# Editing a nanobody against an Inhibitor I9 domain-containing protein

Target, an Inhibitor I9 domain-containing protein from Ustilaginomycotina: MAEHKPYMVIFKDGTPQSAIEEQKTKVQQAGGTIKQTFDSSIMKGFAATLPDSFAQELTTASVGGKHEHIEYVEPDSEVKTV

Starting nanobody and first reference, numbered sequentially along the chain: QVQLQESGGGLVQAGGSLRLSCAASGTIFRILRDGWYRQAPGKERELVASINPKGTINYADSVKGRFTISRDNAKNTVYLQMNSLKPEDTAVYYCAVFAALGRRPSDAYAYWGQGTQVTVSS

Backbone model:
């Protein structure tokens, strides 16, 4: 069974709402669940549970800002400092 | 609760420089994006510069090469160094942050400062 974990998906400034909704649909089609939507003028994105393989795919595609719409993907788990 | 305090605005002649600061106070666990925005009279607020935890910086085309965003994590302060200022840079400048108040990134909210006036005379 694929492991599902919480992630945030953060979009670039100026990303059209239609592209955001399309990405949410892709998450749901991959078996993920949208938990929260961020719709601020300074940051748009969503928190979702995703299969780790899909989250890794999105992360790799967005490295260095190369994804058309996704700025970065981040695990939505407790952040620990050393 | 998070509060943002901008400083460093004022009147300057064209070609001059200003450095804006935005100090964040309150309970903040993590900053997910910092940005400077500006709004001239009768115009929409526009992004000037942003920085995120991955080190990605974005500038509006109109300010590239003249403005520099930077951040001091220890002070929760973001800066905008503005060089070679032009009259068209005249605006109220706002800092904005998307900040987590808890240990998870999704515990994050948007916060805006009150704005600081920058006026560039020719």

All structures and outcomes here come from computer predictions of the interface, and none is measured.

## CDR1 and CDR2, with partners in CDR3

Problem: Hypothetically, would K54Y/N58H make this binder worse at binding the target or better?

Solution: Better, as predicted, and this candidate becomes the reference. In CDR2, Y54 rests on target Y72 as lysine did and adds a hydrogen bond to target E74. Position 58 makes no lasting contact either way. The new bond is a plausible cause, though the pair leaves the credit uncertain.

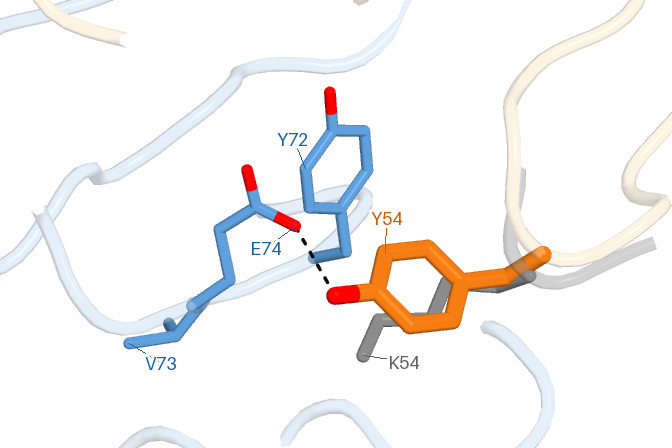
K54Y beside target Y72 and E74, with the old side chain gray, the new one orange and target residues blue. Throughout, dashed lines are the polar contacts of just the one model drawn; the text counts only contacts that most of the models share.

Problem: Is R33Y/S106F harmful or helpful?

Solution: Harmful, by prediction. In CDR1, R33 forms a salt bridge with target E71 and hydrogen-bonds to the backbone of target F11 and I42; tyrosine offers only packing. In CDR3, F106 gains packing around target P6 and A47 but loses serine's side-chain bond to target D76. Either polar loss could be responsible.

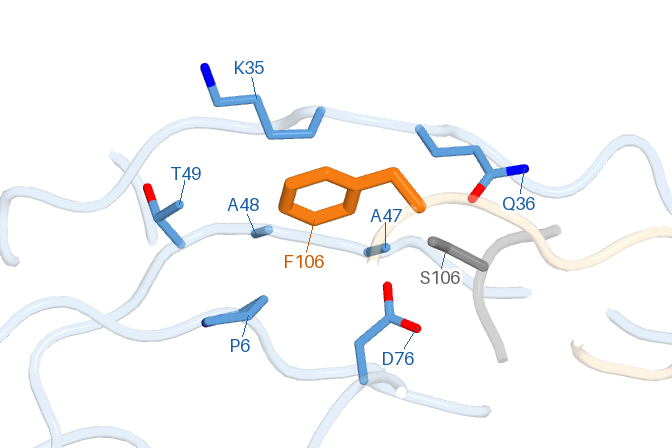
S106F among target P6, K35, A47 and D76.

Problem: Should I expect N52V to boost binding?

Solution: No, expect a steep decline. N52 in CDR2 hydrogen-bonds to target E71, which valine's side chain cannot do. V52 lies against target Y72 and E74, the pose shifts, and binder Y54 loses its bond to E74. The asparagine seems to help position the loop.

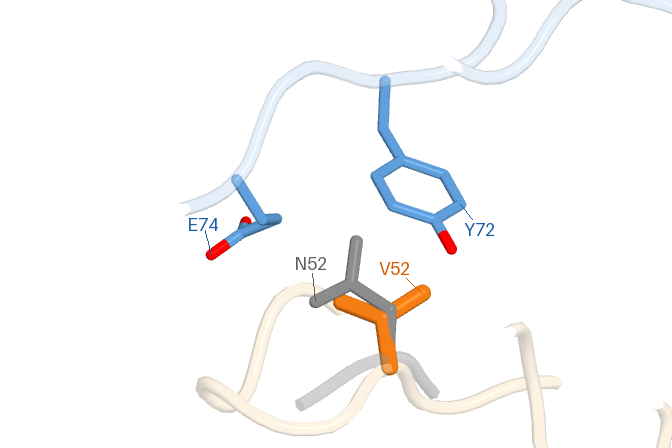
N52V near target Y72 and E74, with the old binder superimposed on the new pose.

Problem: Would the binder bind better or worse after R33N/N52R?

Solution: Worse, the prediction says. R52 takes up some of R33's role, bonding to the backbone of target F11, and forms a salt bridge with target D13. However, both edited positions lose their polar links to target E71. Moving the arginine apparently fails to reproduce the original network.

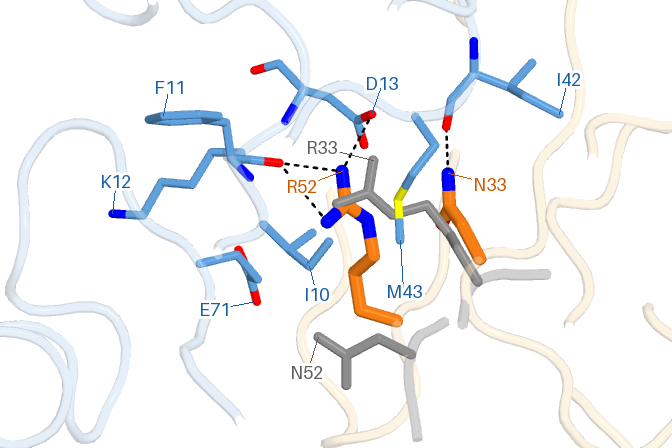
R33N/N52R near target F11, D13, I42 and E71.

Problem: How does R33K/R104E look for binding?

Solution: Poor; predicted binding deteriorates. K33 forms salt bridges with target D13 and E71 but lacks arginine's bonds to the target backbone. In CDR3, E104 loses the bond to the backbone of target D76 and brings negative charge near an acidic loop. The two effects cannot be separated.

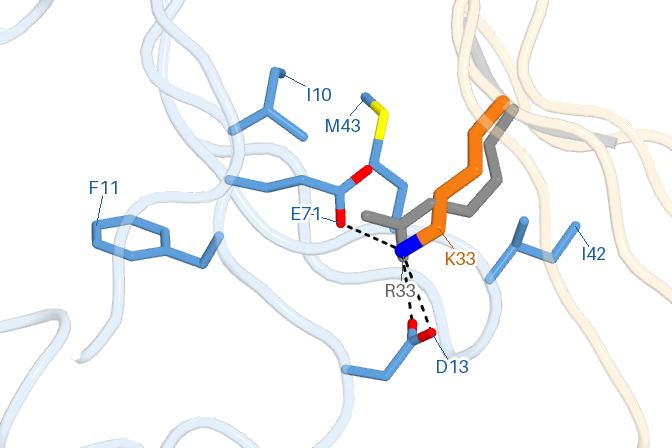
R33K near target F11, D13, I42 and E71.

## CDR3 and the target's hydrophobic patch

Problem: Hypothetically, would F98R make this binder worse at binding the target or better?

Solution: Worse, in the model. F98 in CDR3 lies against target F38, S40, I42 and M43. Arginine hydrogen-bonds to S40 and still touches I42 and M43, but loses F38. This mostly nonpolar patch probably suits a ring better than a charged chain.

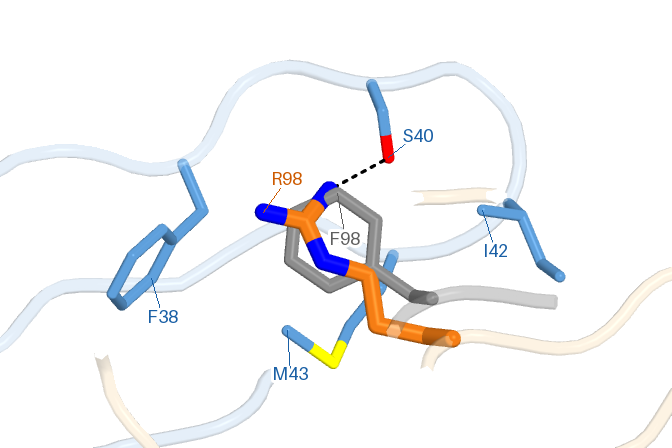
F98R beside target F38, S40, I42 and M43.

Problem: Is F98L/R103Y harmful or helpful?

Solution: Very harmful, according to the prediction. The edits remove the ring from the hydrophobic patch and a CDR3 arginine that leans on target E78. This candidate cannot be placed reliably on the target, so its contacts offer no explanation.

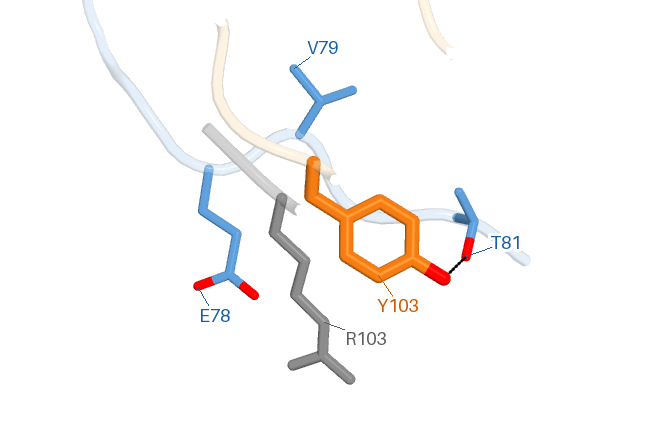
R103Y near target E78, V79 and T81.

## Beside target Y72 and D76

Problem: Should I expect Y54M to boost binding?

Solution: No, expect a large drop. Methionine still touches target Y72 but loses the hydrogen bond to target E74. Nonpolar contact alone appears insufficient here.

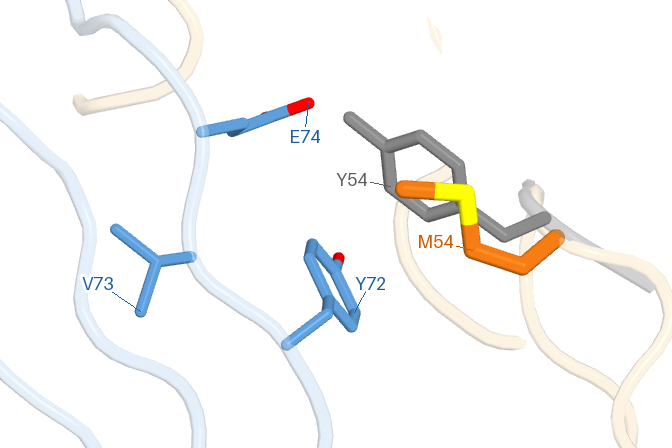
Y54M beside target Y72 and E74.

Problem: Would the binder bind better or worse after P53L/F98Y?

Solution: Much worse, as computed. L53 in CDR2 touches target Y72 as proline did, and Y98 keeps phenylalanine's partners. However, binder L32 loses its backbone hydrogen bond to target Y72. Removing a rigid proline may loosen the loops, though this pair alone cannot assign blame.

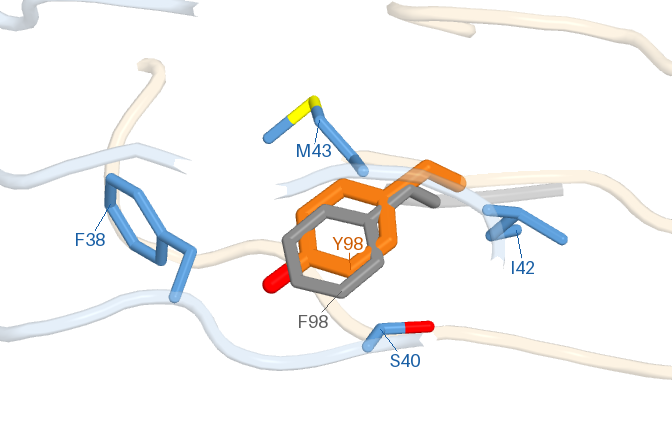
F98Y beside target F38, S40, I42 and M43.

Problem: How does P53R/S106N look for binding?

Solution: Very poor; predicted binding falls sharply. The reference has P53 against target Y72 and S106 bonded to target Q36 and D76. With both replaced, no trustworthy pose emerges, leaving the cause unresolved.

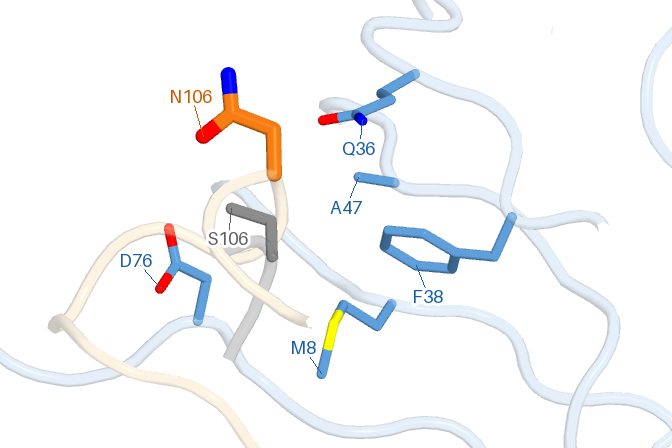
S106N near target M8, Q36, F38 and D76.

Problem: Hypothetically, would Y54D/T56I make this binder worse at binding the target or better?

Solution: Worse, by prediction. D54 keeps neither of tyrosine's partners, target Y72 and E74, plausibly because it is short and shares E74's negative charge. Position 56 in CDR2 has no consistent contact before or after. Binder L32 again loses its backbone bond to Y72.

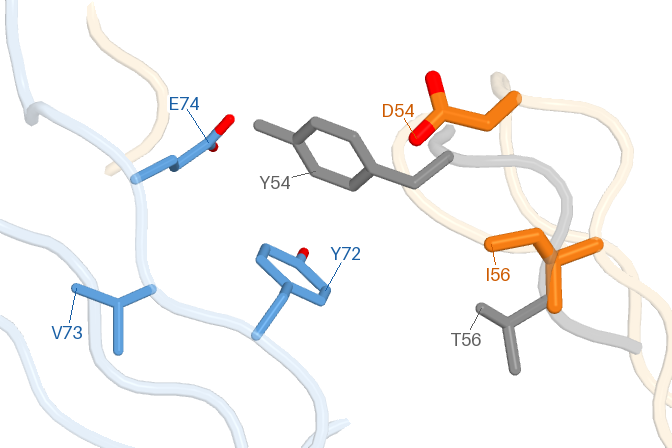
Y54D/T56I near target Y72 and E74.

Problem: Is S106A harmful or helpful?

Solution: Predicted to be very harmful. Serine bonds to target Q36 and D76 through its backbone, and to D76 through its hydroxyl. Alanine only grazes target Q36 and F38, and binder R104 also lets go of D76's backbone. One hydroxyl seems to secure this stretch of CDR3.

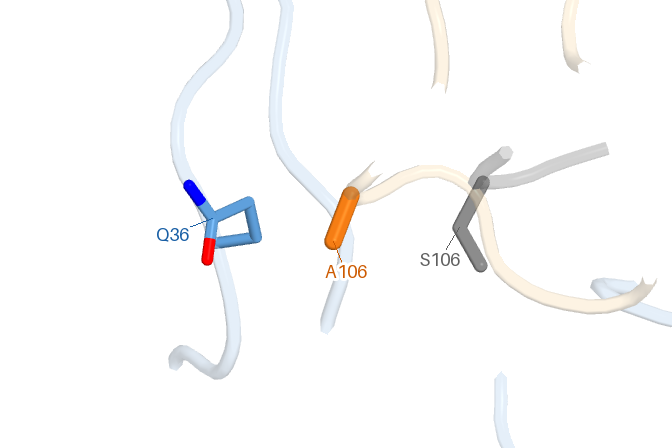
S106A near target Q36, with the old binder superimposed on the new pose.

Problem: Should I expect Y54F to boost binding?

Solution: No, expect a decline. Phenylalanine keeps the ring against target Y72 and loses only the bond to target E74. This isolates tyrosine's hydroxyl as useful, while methionine's larger loss suggests that the ring helps too.

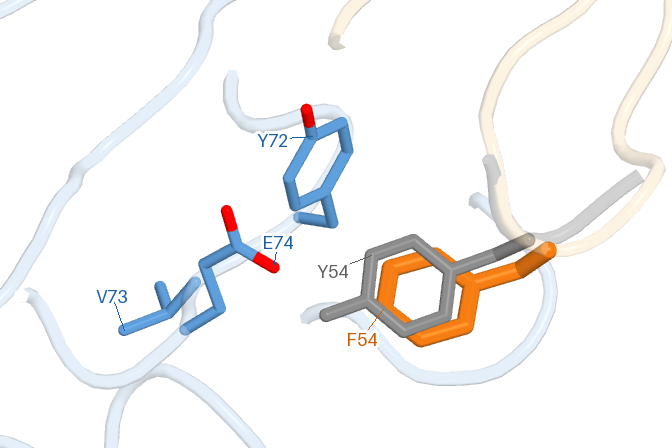
Y54F beside target Y72 and E74.

Problem: Would the binder bind better or worse after S106N?

Solution: Far worse, in the model. Although polar, asparagine makes none of serine's bonds to target Q36 and D76 and merely brushes the surface. Binder R104 again loses its bond to D76. The site appears to need serine's particular hydrogen-bond geometry.

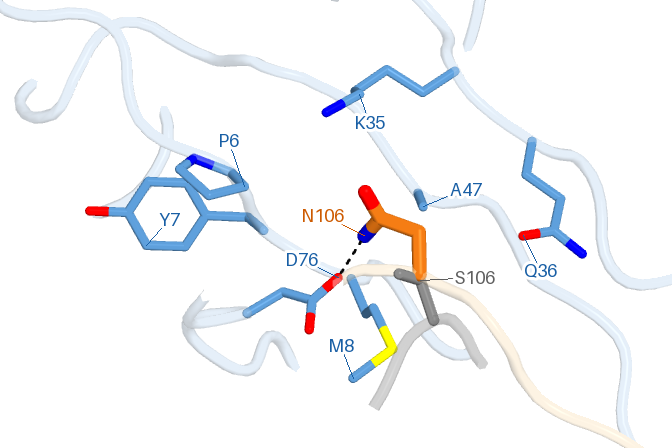
S106N among target M8, Q36, A47 and D76.

Problem: How does P105L look for binding?

Solution: Unremarkable, with predicted binding about unchanged, so the reference stays. Proline in CDR3 rests on target D76. Leucine also reaches target M8 and E74 and adds a backbone bond to D76, but binder R104 and S106 each lose a bond to D76. The gains and losses seem to cancel.

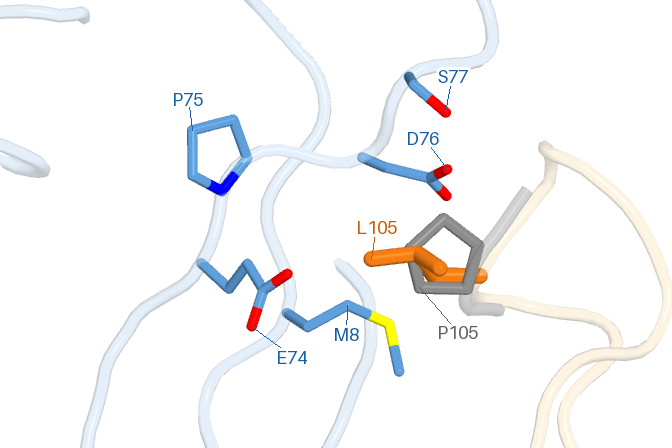
P105L near target M8, E74 and D76.

## The hydrophobic patch and the CDR2 edge

Problem: Hypothetically, would F98Y make this binder worse at binding the target or better?

Solution: Better, as computed, and this candidate becomes the reference. Tyrosine keeps the contacts with target F38, S40, I42 and M43, while binder L32 gains target M8 and binder R33 gains M43. Its hydroxyl makes no evident bond, so snugger surrounding packing may explain the gain. This points to P53L, alone or in combination, as the trouble in P53L/F98Y.

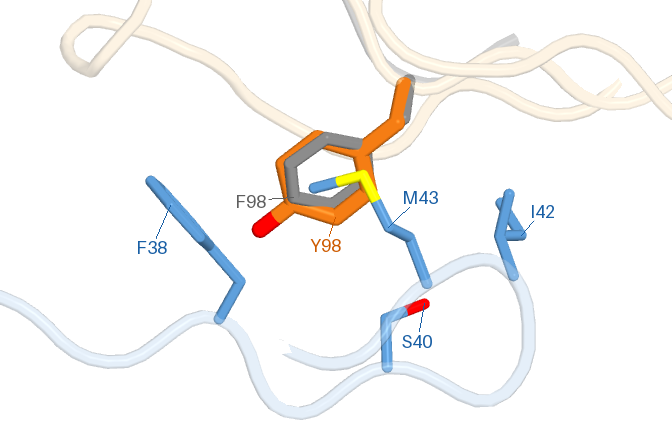
F98Y against target F38, S40, I42 and M43.

Problem: Is S50N harmful or helpful?

Solution: Helpful, by prediction, and the edit joins the reference. Serine and asparagine at this CDR2 position both hydrogen-bond to target D13. The longer amide may meet the carboxylate more comfortably, but the contacts do not explain the gain.

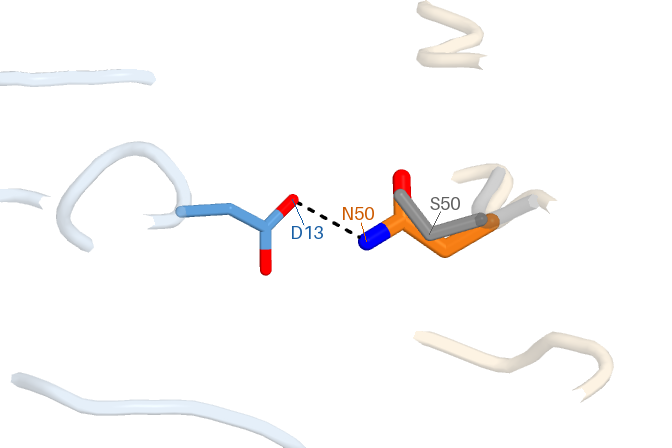
S50N beside target D13.

Problem: Should I expect T56I to boost binding?

Solution: No, expect little change, and the edit is not kept. Threonine has no stable partner, whereas isoleucine touches target G64 and E71. A glycine and a charged residue probably offer little hydrophobic surface to bury.

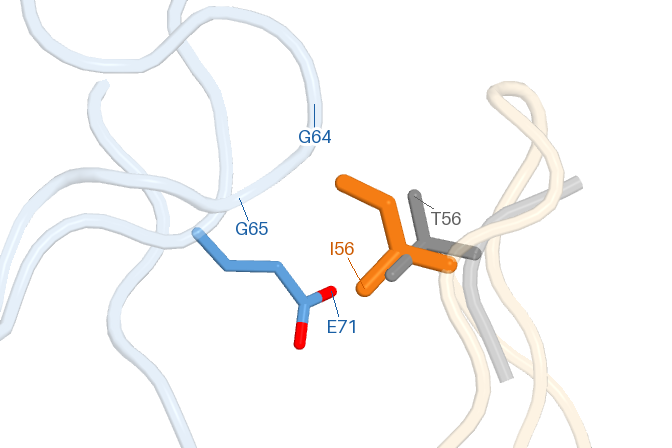
T56I near target G64, G65 and E71.

Problem: Would the binder bind better or worse after N52Y?

Solution: Much worse, the prediction says. N52 bonds to target E71 and nestles against target Y72. A bulky ring may not fit that arrangement, but the candidate has no dependable pose to confirm this.

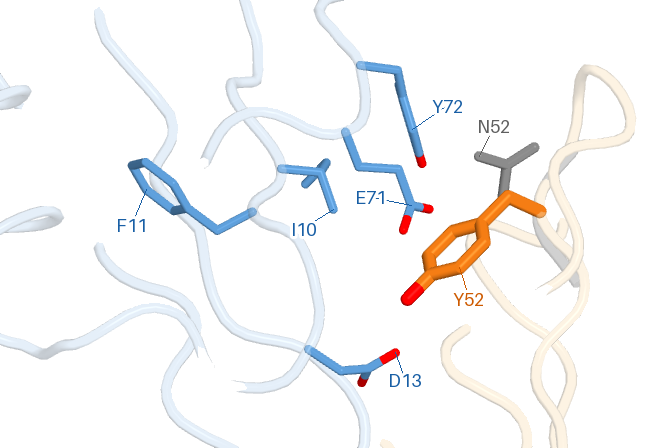
N52Y near target D13, E71 and Y72, with the candidate superimposed on the reference pose.

## What this target wants from a binder

The best design carries S50N/K54Y/N58H/F98Y. It is predicted to bind far better than the starting nanobody, with moderate confidence in the modelled interface.

Final sequence: QVQLQESGGGLVQAGGSLRLSCAASGTIFRILRDGWYRQAPGKERELVANINPYGTIHYADSVKGRFTISRDNAKNTVYLQMNSLKPEDTAVYYCAVYAALGRRPSDAYAYWGQGTQVTVSS

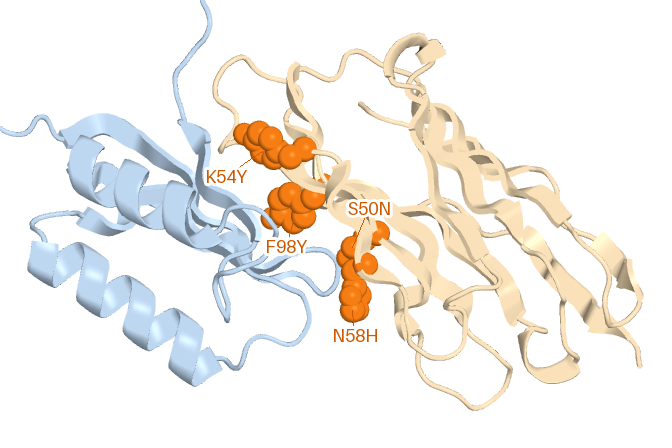
The final complex, with the target pale blue, the binder pale orange and the side chains that differ from the start as orange spheres.

The predictions favor precise hydrogen-bond donors facing the target's acidic residues: binder N50 for D13, N52 for E71, Y54 for E74 and S106 for D76. At binder position 54, both the ring against target Y72 and the hydroxyl appear to count. The target's F38, I42 and M43 patch favors an aromatic ring at binder position 98, with tyrosine the best of those tried.

The predictions also support keeping binder R33, which links target E71 to the backbone of target F11 and I42, and binder P53 beside target Y72, although both are replaced only in paired edits. Binder H58 touches target D13 in the final model, but its own contribution is unknown.

The changes to avoid, on these predictions, are replacing N52 or S106, giving up tyrosine at position 54, and putting arginine at position 98. Extra hydrophobic contact at binder positions 56 and 105 brings no clear predicted gain, so added packing is best sought where it leaves the existing hydrogen bonds intact.